This binder must grip a patch of mixed chemistry. The target is a J domain-containing protein, and the site lies mainly on two helices and the loop between them. Greasy and aromatic residues (Tyr22, Leu33, Val38, Phe45) sit among charged ones (Lys23, Lys27, Asp32, Glu42), so a side chain that suits one spot may be wasted a few residues away. J domains are well known for using the His-Pro-Asp motif, here His30 to Asp32, to work with Hsp70 chaperones.

Target: MNYYDILGVDENADSESIKKAYKKLAKKHHPDLNPENVKSSEEHFKKINEAYHVLIDDKEREKYDQFGSEYIPRKAPQWQATNVWTGTWDYIR

The binder is an antibody Fv, a heavy and a light variable domain. Residues are numbered sequentially along each chain, not by an antibody scheme.

Starting design: VH: EVQLVESGGGVVQPGGSLRLSCVASGFNIGFNAINWVRQAPGKGLEWVAFVIPLIEVIYYAESVRGRFTISRDDSKNTVFLQMDSLRPEDTAIYYCAKNTIMYTSYNSVPLIYHWGQGTLVTVSS VL: QSALTQPASVSGSPGQSITISCTGTSSNIGGHNYVSWYRQHPGEAPKAIIFDVSSRPSGISNRFSGSKFGNTASLTISGLQAEDEADYYCAALANKVEWLFGGGTKVTVL

Co-folded model of the target and the binder:
Amino acid sequence: MNYYDILGVDENADSESIKKAYKKLAKKHHPDLNPENVKSSEEHFKKINEAYHVLIDDKEREKYDQFGSEYIPRKAPQWQATNVWTGTWDYIR
Amino acid sequence: EVQLVESGGGVVQPGGSLRLSCVASGFNIGFNAINWVRQAPGKGLEWVAFVIPLIEVIYYAESVRGRFTISRDDSKNTVFLQMDSLRPEDTAIYYCAKNTIMYTSYNSVPLIYHWGQGTLVTVSS
Amino acid sequence: QSALTQPASVSGSPGQSITISCTGTSSNIGGHNYVSWYRQHPGEAPKAIIFDVSSRPSGISNRFSGSKFGNTASLTISGLQAEDEADYYCAALANKVEWLFGGGTKVTVL
Repeated sequence: MNYYDILGVDENADSESIKKAYKKLAKKHHPDLNPENVKSSEEHFKKINEAYHVLIDDKEREKYDQFGSEYIPRKAPQWQATNVWTGTWDYIR
Repeated sequence: EVQLVESGGGVVQPGGSLRLSCVASGFNIGFNAINWVRQAPGKGLEWVAFVIPLIEVIYYAESVRGRFTISRDDSKNTVFLQMDSLRPEDTAIYYCAKNTIMYTSYNSVPLIYHWGQGTLVTVSS
Repeated sequence: QSALTQPASVSGSPGQSITISCTGTSSNIGGHNYVSWYRQHPGEAPKAIIFDVSSRPSGISNRFSGSKFGNTASLTISGLQAEDEADYYCAALANKVEWLFGGGTKVTVL
């Protein structure tokens, strides 16, 4: 399942369509909005965020489109090393 | 490290307005659940509002609905609390605070974990 | 809508154990395990010391323990020390995002 499938958008979707799709899915799956299903919501939310991070950035999207399933995003969400980690994605940029 | 800094508190007359700021560092405020929690002098904590800024999910306590409005400035990693029609009972220290998902052996649960230092709002004549 | 009820104050001597109660309803404390406890020293922001009824965040002394029975959560502080003198608040998640706080308990170390 590719990033376009994860967001439910066409491979030619513009940035506004990608943002709209992301917001709809994020409202449904955000862990802080689903306290009774945090673990499942967190796993789905991570996939949505990874797809959004790549597809909303023109340079990263171009790399993804070129390499397909071999693409590994170098700027995935970063976590500080702590004794307490969260499931909410924290984008440093 | 995760930090939140509130500012914009002060003294206003009843019916007046103030805008509080919550500046975040160490994380992107847009993707995270941020709460406003207040504490009247000598009193306990009261939840005021919740926001996930980027996806525009906002909730208000009944006591402030219609008078308080959340907005954001993503370029400054900042959430604002616009407080209008202020009343003496709104007098409090206002904290902004970040949710964190905490893990146990069997559960993952939200917790208000990172707190700012607070900013004092005084509504009096 | 439902307030969480805590005693106004609890006191103890150094080395003793004290327990702070927090009573809610079946719709918050009784029905779910989203119970947390916060300590607040004068002039400081609250700090979470217990979450999920009985779990401690990293860095919190094991002198702090939590439990729940029915609609009542309890915080126990064992080996009471001078720095435990503070206000303590219970909290429960009442709706998906809304937290209810107790009225707070002032702990005095004699």

Both the structures and the verdicts on binding are computed, from modelled complexes and how favorable their interfaces look; nothing is measured. "The parent" means the best design so far, and each variant is compared with it.

### Variant 1: heavy 99

Could heavy N99P strengthen the binder's hold on the target?

Result: No, it is predicted to weaken binding. The parent stays as it was. Heavy Asn99, in CDR-H3, hydrogen-bonds to target Asp32 and packs against it. Pro99 makes only slight contact there, although heavy Phe31 gains packing on Trp89 and light Lys96 on Leu33. A likely reason is that proline's side chain has no polar group to replace the lost hydrogen bond.

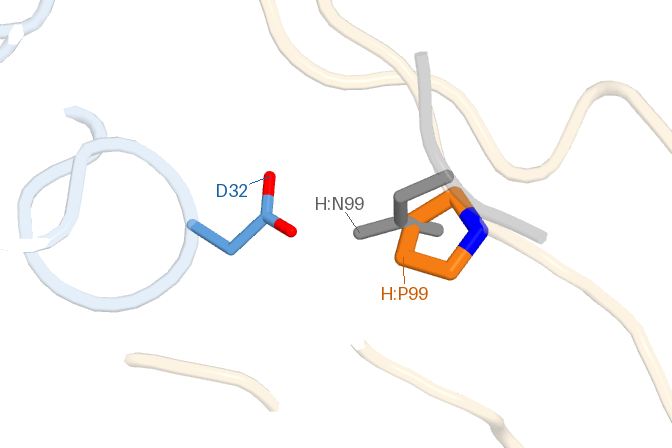
Close-up of heavy N99P beside target Asp32, with the old side chain gray, the new one orange and the target blue. Only one of the repeated predictions is pictured each time, with dashes for its possible hydrogen bonds; a bond that most other predictions lack is treated as absent in the text.

### Variant 2: heavy 52 and light 96

Is the heavy I52N + light K96Y variant expected to keep, gain or lose binding?

Result: Likely to lose it, by a wide predicted margin. The parent is kept. Heavy Ile52, in CDR-H2, packs on target His30 and Leu33, while light Lys96, in CDR-L3, only grazes Asp32, Leu33 and Pro35. The variant's model settles on no reliable placement, so its new contacts can't be read. Polar asparagine probably suits the greasy contact with Leu33 poorly, but the pair doesn't show which change does the harm.

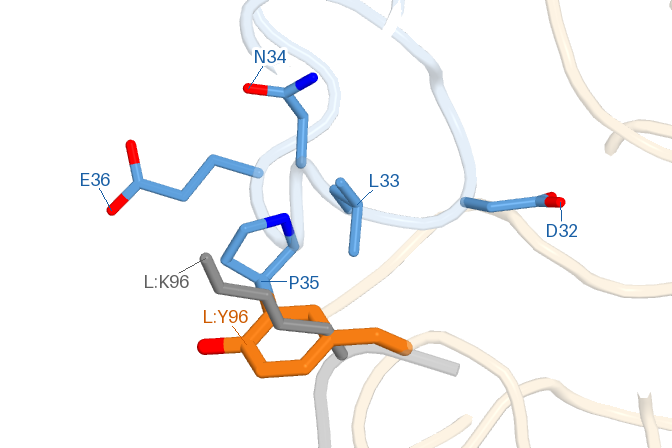
Close-up of light K96Y near target Asp32, Leu33, Asn34, Pro35 and Glu36.

### Variant 3: heavy 50 and 101

Does heavy F50I + I101V cost anything in binding?

Result: Yes, a large predicted loss. The parent stands. Heavy Phe50, in CDR-H2, packs on target Leu33; heavy Ile101, in CDR-H3, packs on Pro31 and Val38. Both replacements are still greasy but smaller, so lost packing may be the problem. With no trustworthy pose for the variant, that remains a guess, and the two changes can't be separated.

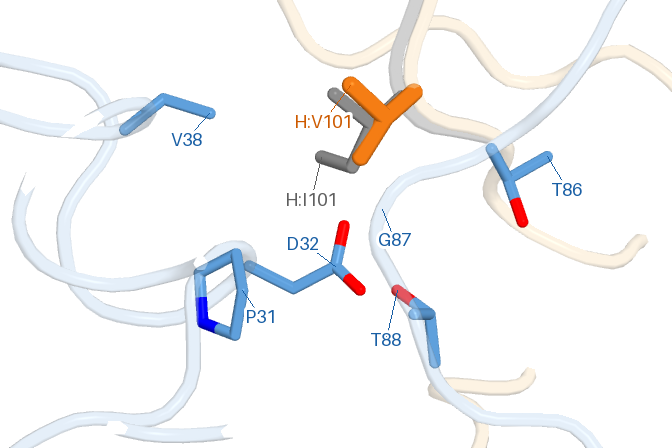
Close-up of heavy I101V, laid onto the earlier design's pose, near target Pro31, Asp32, Val38, Thr86, Gly87 and Thr88.

### Variant 4: heavy 33

Should heavy A33Y go into the affinity-maturation round?

Result: No; it is predicted to undermine binding badly. The parent is unchanged. Heavy Ala33, in CDR-H1, is a small residue resting against target Asp32. Tyrosine is far larger, and the model no longer finds a dependable arrangement of the complex. The likeliest reading is that there is little room for the added bulk.

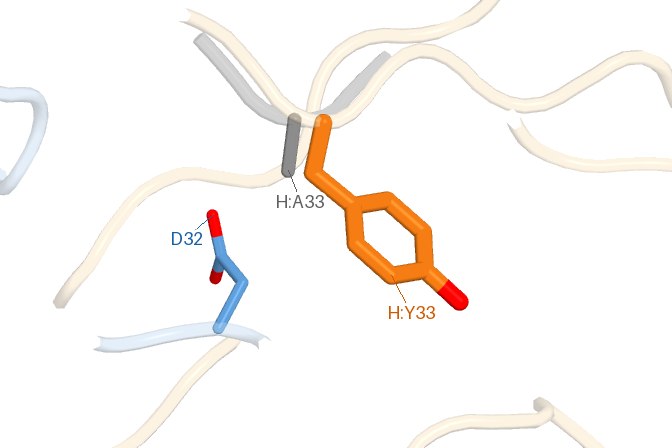
Close-up of heavy A33Y beside target Asp32.

### Variant 5: light 34 and 93

Could light Y34F + L93Y improve binding to the target?

Result: No, predicted binding stays about level. The parent is retained. Light Tyr34, in CDR-L1, hydrogen-bonds to the backbone of target Pro35 and packs on it; light Leu93, in CDR-L3, also packs on Pro35. Phe34 loses the hydrogen bond but packs on Pro35 and Glu36, and Tyr93 keeps its proline contact. The pose shifts, and light Lys96 now packs on Leu33. The retained packing may offset the lost hydrogen bond, though the pair hides each change's own effect.

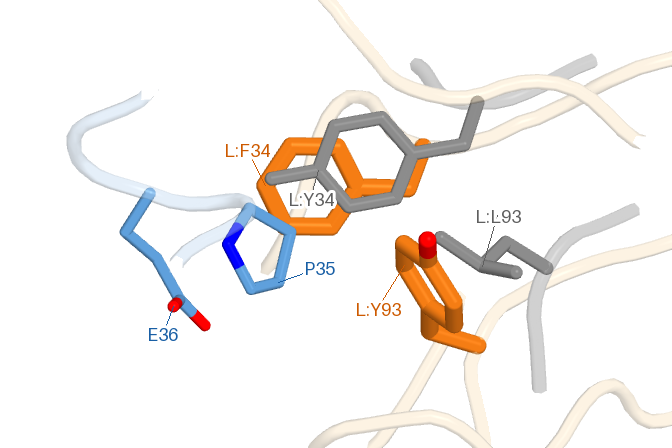
Close-up of light Y34F and L93Y near target Pro35 and Glu36.

### Variant 6: heavy 52 and 101

Is the heavy I52H + I101L variant likely to keep, gain or lose binding?

Result: Likely to lose it, and heavily, by the model's estimate. The parent stays. In the parent, heavy Ile52 covers target His30 and Leu33, and heavy Ile101 covers Pro31 and Val38. Histidine is more polar than isoleucine, a plausible handicap beside Leu33, whereas leucine is a close match in size and greasiness. The variant has no reliable pose, so the contacts can't assign the blame.

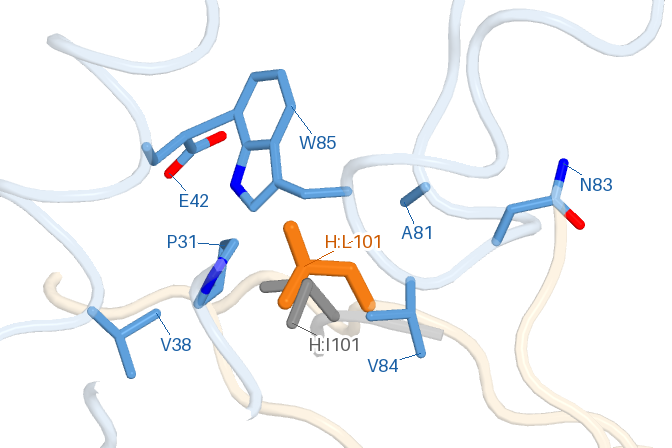
Close-up of heavy I101L near target Pro31, Val38, Glu42, Ala81, Asn83, Val84 and Trp85.

### Variant 7: heavy 55 and 113

Does heavy I55T + Y113F cost us any binding?

Result: Yes, some binding is expected to be lost. The parent carries on. Heavy Ile55, in CDR-H2, packs on target Tyr22, Lys23, Ala26 and Lys27. Thr55 keeps only the contact with Ala26, perhaps because it is smaller and more polar. Heavy position 113, in CDR-H3, has no steady target contact before or after. That points toward position 55, but doesn't prove it.

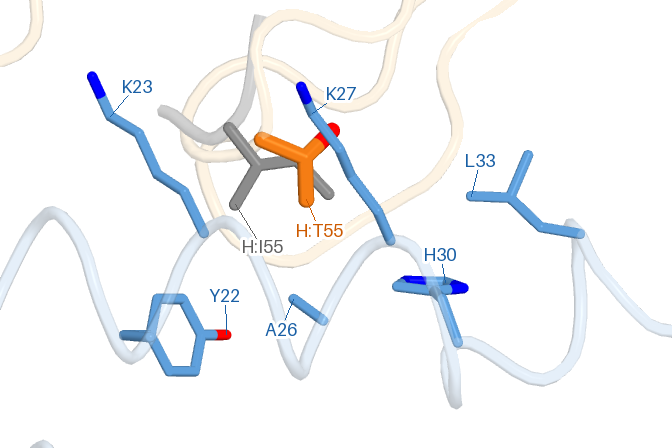
Close-up of heavy I55T near target Tyr22, Lys23, Ala26, Lys27, His30 and Leu33.

### Variant 8: heavy 56 and 100

Should heavy E56W + T100N move forward to affinity maturation?

Result: No; a severe loss of binding is predicted. The parent remains. Heavy Glu56, in CDR-H2, forms a salt bridge with target Lys23, and heavy Thr100, in CDR-H3, packs on Thr86. Tryptophan carries no charge, so it can't maintain that salt bridge, which may explain part of the loss. The model gives no firm pose, and the effect of T100N alone is unknown.

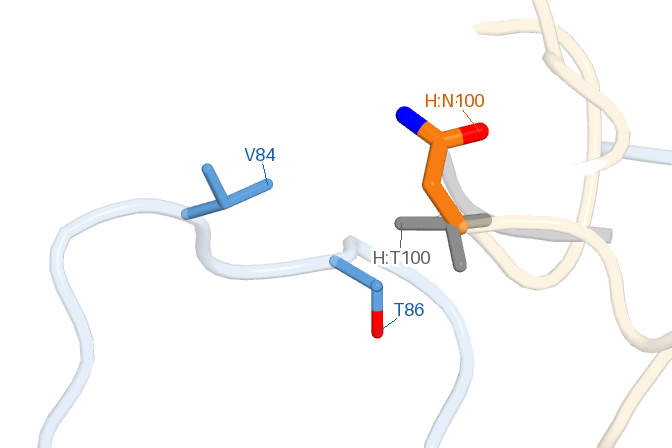
Close-up of heavy T100N, laid onto the earlier design's pose, near target Val84 and Thr86.

### Variant 9: heavy 28 and 99

Could heavy N28Q + N99G boost binding?

Result: No, it is predicted to weaken binding greatly. The parent holds its place. Heavy Asn28, in CDR-H1, packs on target Tyr91 and shares a backbone-to-backbone hydrogen bond with it; heavy Asn99 both packs on and hydrogen-bonds to Asp32. Glycine has no side chain to do the work of Asn99, a likely weakness. No dependable pose emerges, so the part played by N28Q stays open.

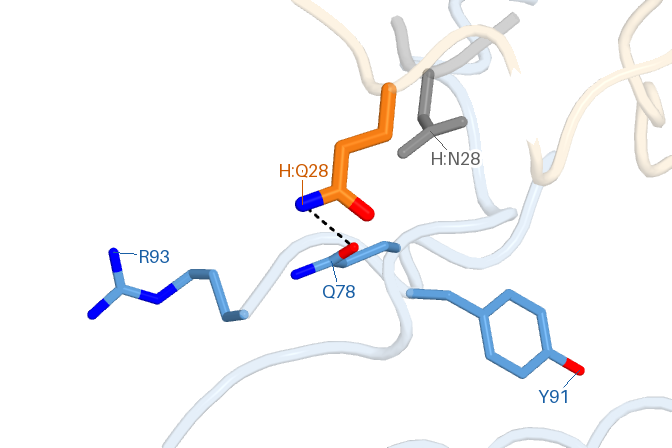
Close-up of heavy N28Q near target Gln78, Tyr91 and Arg93.

### Variant 10: heavy 101

Would heavy I101S, on its own, be expected to keep, gain or lose binding?

Result: Likely to lose some, according to the model. The parent is still the starting design. Heavy Ile101 packs on target Pro31 and Val38. Ser101 gives up both and merely brushes Asp90 as the pose shifts; heavy Phe50 picks up packing on Asp32. Serine is small and polar, so it probably can't fill the greasy role isoleucine had.

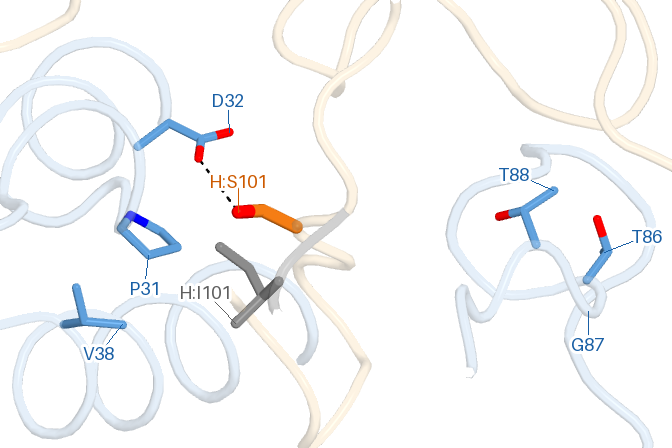
Close-up of heavy I101S near target Pro31, Asp32, Val38, Thr86, Gly87 and Thr88.

### Variant 11: heavy 50

Does heavy F50R cost anything in binding to the target?

Result: Yes, a large loss is predicted. The parent is untouched. Heavy Phe50 packs its aromatic side chain on target Leu33. Arginine is charged, which probably suits a greasy neighbor poorly, even with acidic Asp32 close by. The variant's pose is too uncertain to show where the arginine goes.

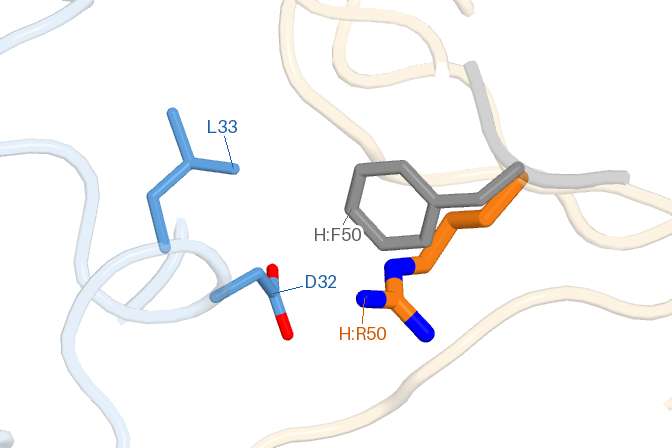
Close-up of heavy F50R, laid onto the earlier design's pose, near target Asp32 and Leu33.

### Variant 12: heavy 101 and 103

Should heavy I101M + Y103R enter the affinity-maturation round?

Result: Yes; it is predicted to improve binding, and it becomes the new parent. Met101 packs on target Pro31, Asp32 and Trp89, where Ile101 had Pro31 and Val38. Heavy Tyr103, also in CDR-H3, had packed on and hydrogen-bonded to Glu42; Arg103 only skims residues 83 to 87. Heavy Ser108 now hydrogen-bonds to Glu42, Phe50 packs on Asp32 and Leu54 on Tyr52, while Ser108 loses Val38 and Pro110 loses Pro35. Methionine's longer greasy side chain may help, but the gain belongs to the pair.

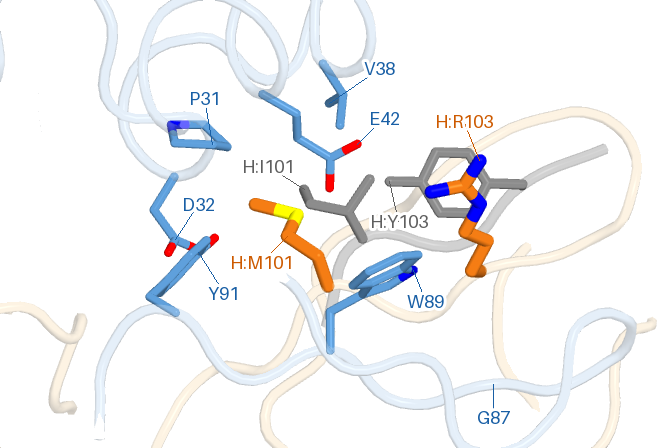
Close-up of heavy I101M and Y103R near target Pro31, Asp32, Val38, Glu42, Gly87, Trp89 and Tyr91.

### Variant 13: heavy 104 and 105

Could heavy T104Y + S105W add to the new parent's binding?

Result: No, a loss of binding is predicted. The parent from variant 12 stays. Neither heavy Thr104 nor Ser105, both in CDR-H3, has a steady target contact. Tyr104 just reaches Val84, and Trp105 finds nothing lasting. These contacts don't explain the predicted loss; they show only that two large aromatic residues gain little here.

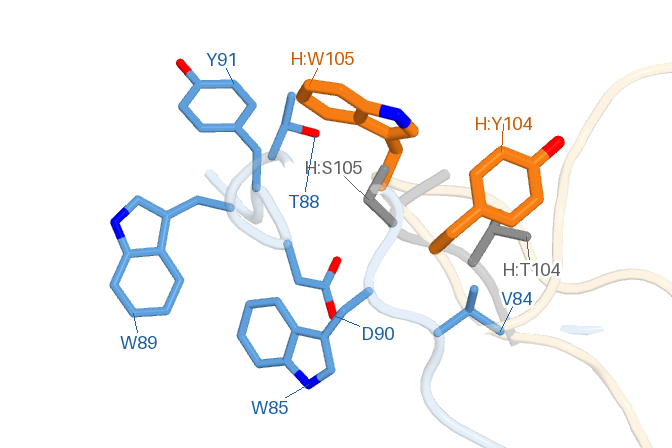
Close-up of heavy T104Y and S105W near target Val84, Trp85, Thr88, Trp89, Asp90 and Tyr91.

### Variant 14: heavy 108

Is the heavy S108T variant expected to keep, gain or lose binding?

Result: Likely to keep it, at about the same predicted level. The parent is not replaced. Heavy Ser108, in CDR-H3, hydrogen-bonds to target Glu42. Thr108 packs on Val38 instead, and in the shifted pose heavy Phe31 loses His53 and Leu54 loses Tyr52. Threonine's extra methyl group may favor the greasy valine, roughly paying for the lost contacts.

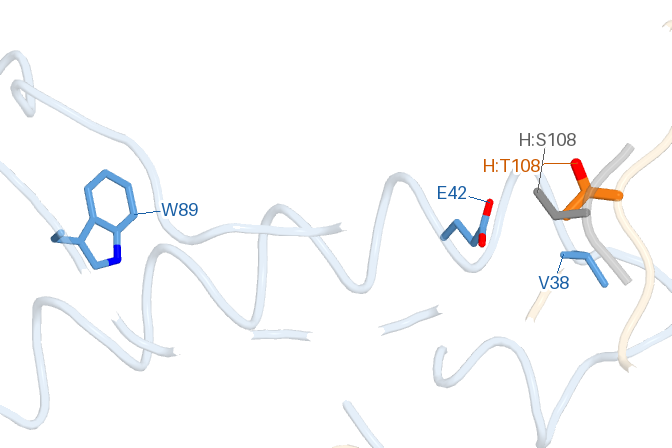
Close-up of heavy S108T near target Val38, Glu42 and Trp89.

### Variant 15: heavy 32 and 110

Does heavy N32Q + P110I cost us any binding?

Result: No, it is expected to gain binding, and it becomes the parent. Heavy Asn32, in CDR-H1, had no steady contact; the side chain of Gln32 hydrogen-bonds to the backbone of target Gln80. Heavy Pro110, in CDR-H3, had only grazed Asp32; Ile110 packs on Pro31, Asp32 and Val38. The pose shifts: Met101 gains Glu42, while Phe31 loses Tyr52 and His53 and Phe50 loses Asp32. Greasy isoleucine plausibly suits Pro31 and Val38, but the two changes share the credit.

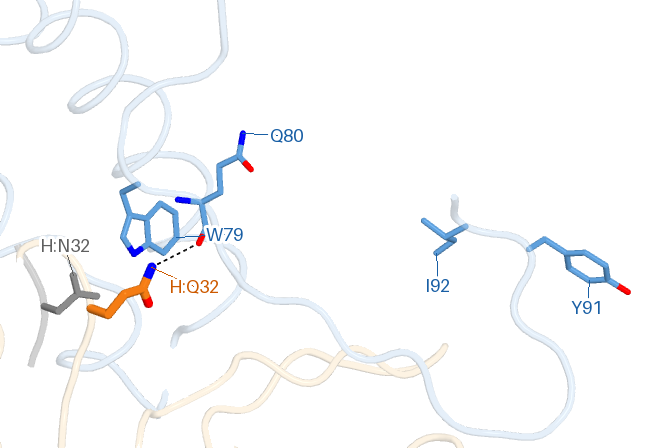
Close-up of heavy N32Q near target Trp79, Gln80, Tyr91 and Ile92.

### Variant 16: heavy 31

Should heavy F31N go into the affinity-maturation round?

Result: Yes; it is predicted to boost binding, and it becomes the parent. Heavy Phe31, in CDR-H1, packs on target Tyr22, Gln78 and Trp79, and its backbone hydrogen-bonds to His30. Asn31 keeps that backbone bond, adds hydrogen bonds to Tyr22 and Asn49, and packs on Phe45. The pose shifts so that heavy Leu54 packs on Tyr22 and Glu56 forms a salt bridge with Lys23. Asparagine's polar side chain probably matches these polar partners better than phenylalanine's ring.

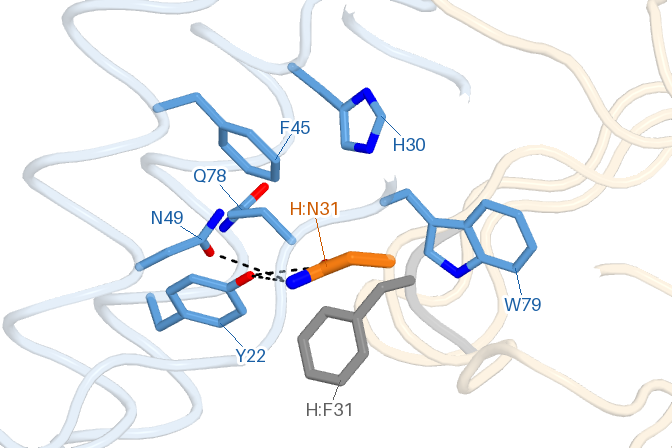
Close-up of heavy F31N near target Tyr22, His30, Phe45, Asn49, Gln78 and Trp79.

### What this target wants from a binder

The overall best is the variant 16 design, predicted to bind far better than the start. It carries heavy F31N + N32Q + I101M + Y103R + P110I.

Final design: VH: EVQLVESGGGVVQPGGSLRLSCVASGFNIGNQAINWVRQAPGKGLEWVAFVIPLIEVIYYAESVRGRFTISRDDSKNTVFLQMDSLRPEDTAIYYCAKNTMMRTSYNSVILIYHWGQGTLVTVSS VL: QSALTQPASVSGSPGQSITISCTGTSSNIGGHNYVSWYRQHPGEAPKAIIFDVSSRPSGISNRFSGSKFGNTASLTISGLQAEDEADYYCAALANKVEWLFGGGTKVTVL

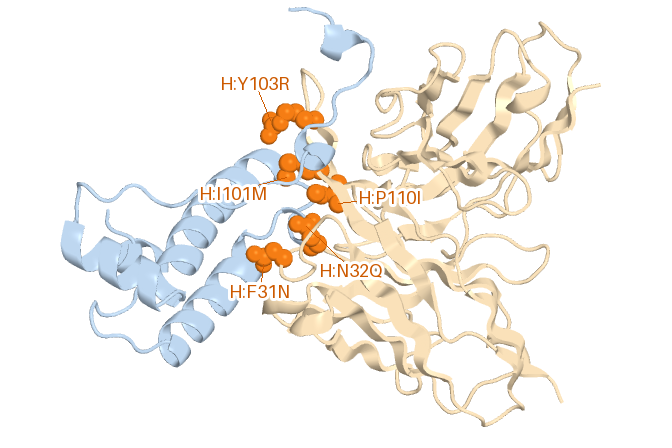
The whole final complex, with the target pale blue, the binder pale orange and the side chains that differ from the start as orange spheres.

The predictions favor a greasy core with polar contacts around it. In CDR-H2, heavy Phe50, Ile52 and Val57 cover Leu33, and Ile55 lies along Lys23, Ala26 and Lys27. Arginine at 50 is heavily penalized by itself; polar replacements at 52 and 55 also fare badly, though always alongside another change.

In CDR-H3, position 101 favors a sizable greasy side chain: serine alone is predicted to be worse, and methionine appears in the improved designs. Valine and leucine failed only in pairs, so they aren't settled. Isoleucine at 110 adds packing on Pro31 and Val38, though it arrived together with N32Q.

Charge and polarity seem to pay where they find partners. Heavy Glu56 pairs with Lys23, and Asn31 with Tyr22 and Asn49. In the final model Arg103 pairs with Glu42, despite sitting close to the like-charged Lys39.

Keep heavy 33 small, since tyrosine there is strongly disfavored. On the light chain, Tyr34 and Leu93 pack on Pro35, and their joint replacement by other aromatic residues is tolerated in the model. Avoid adding bulk where it finds no steady partner, as at heavy 104 and 105. Only actual binding experiments can test these preferences.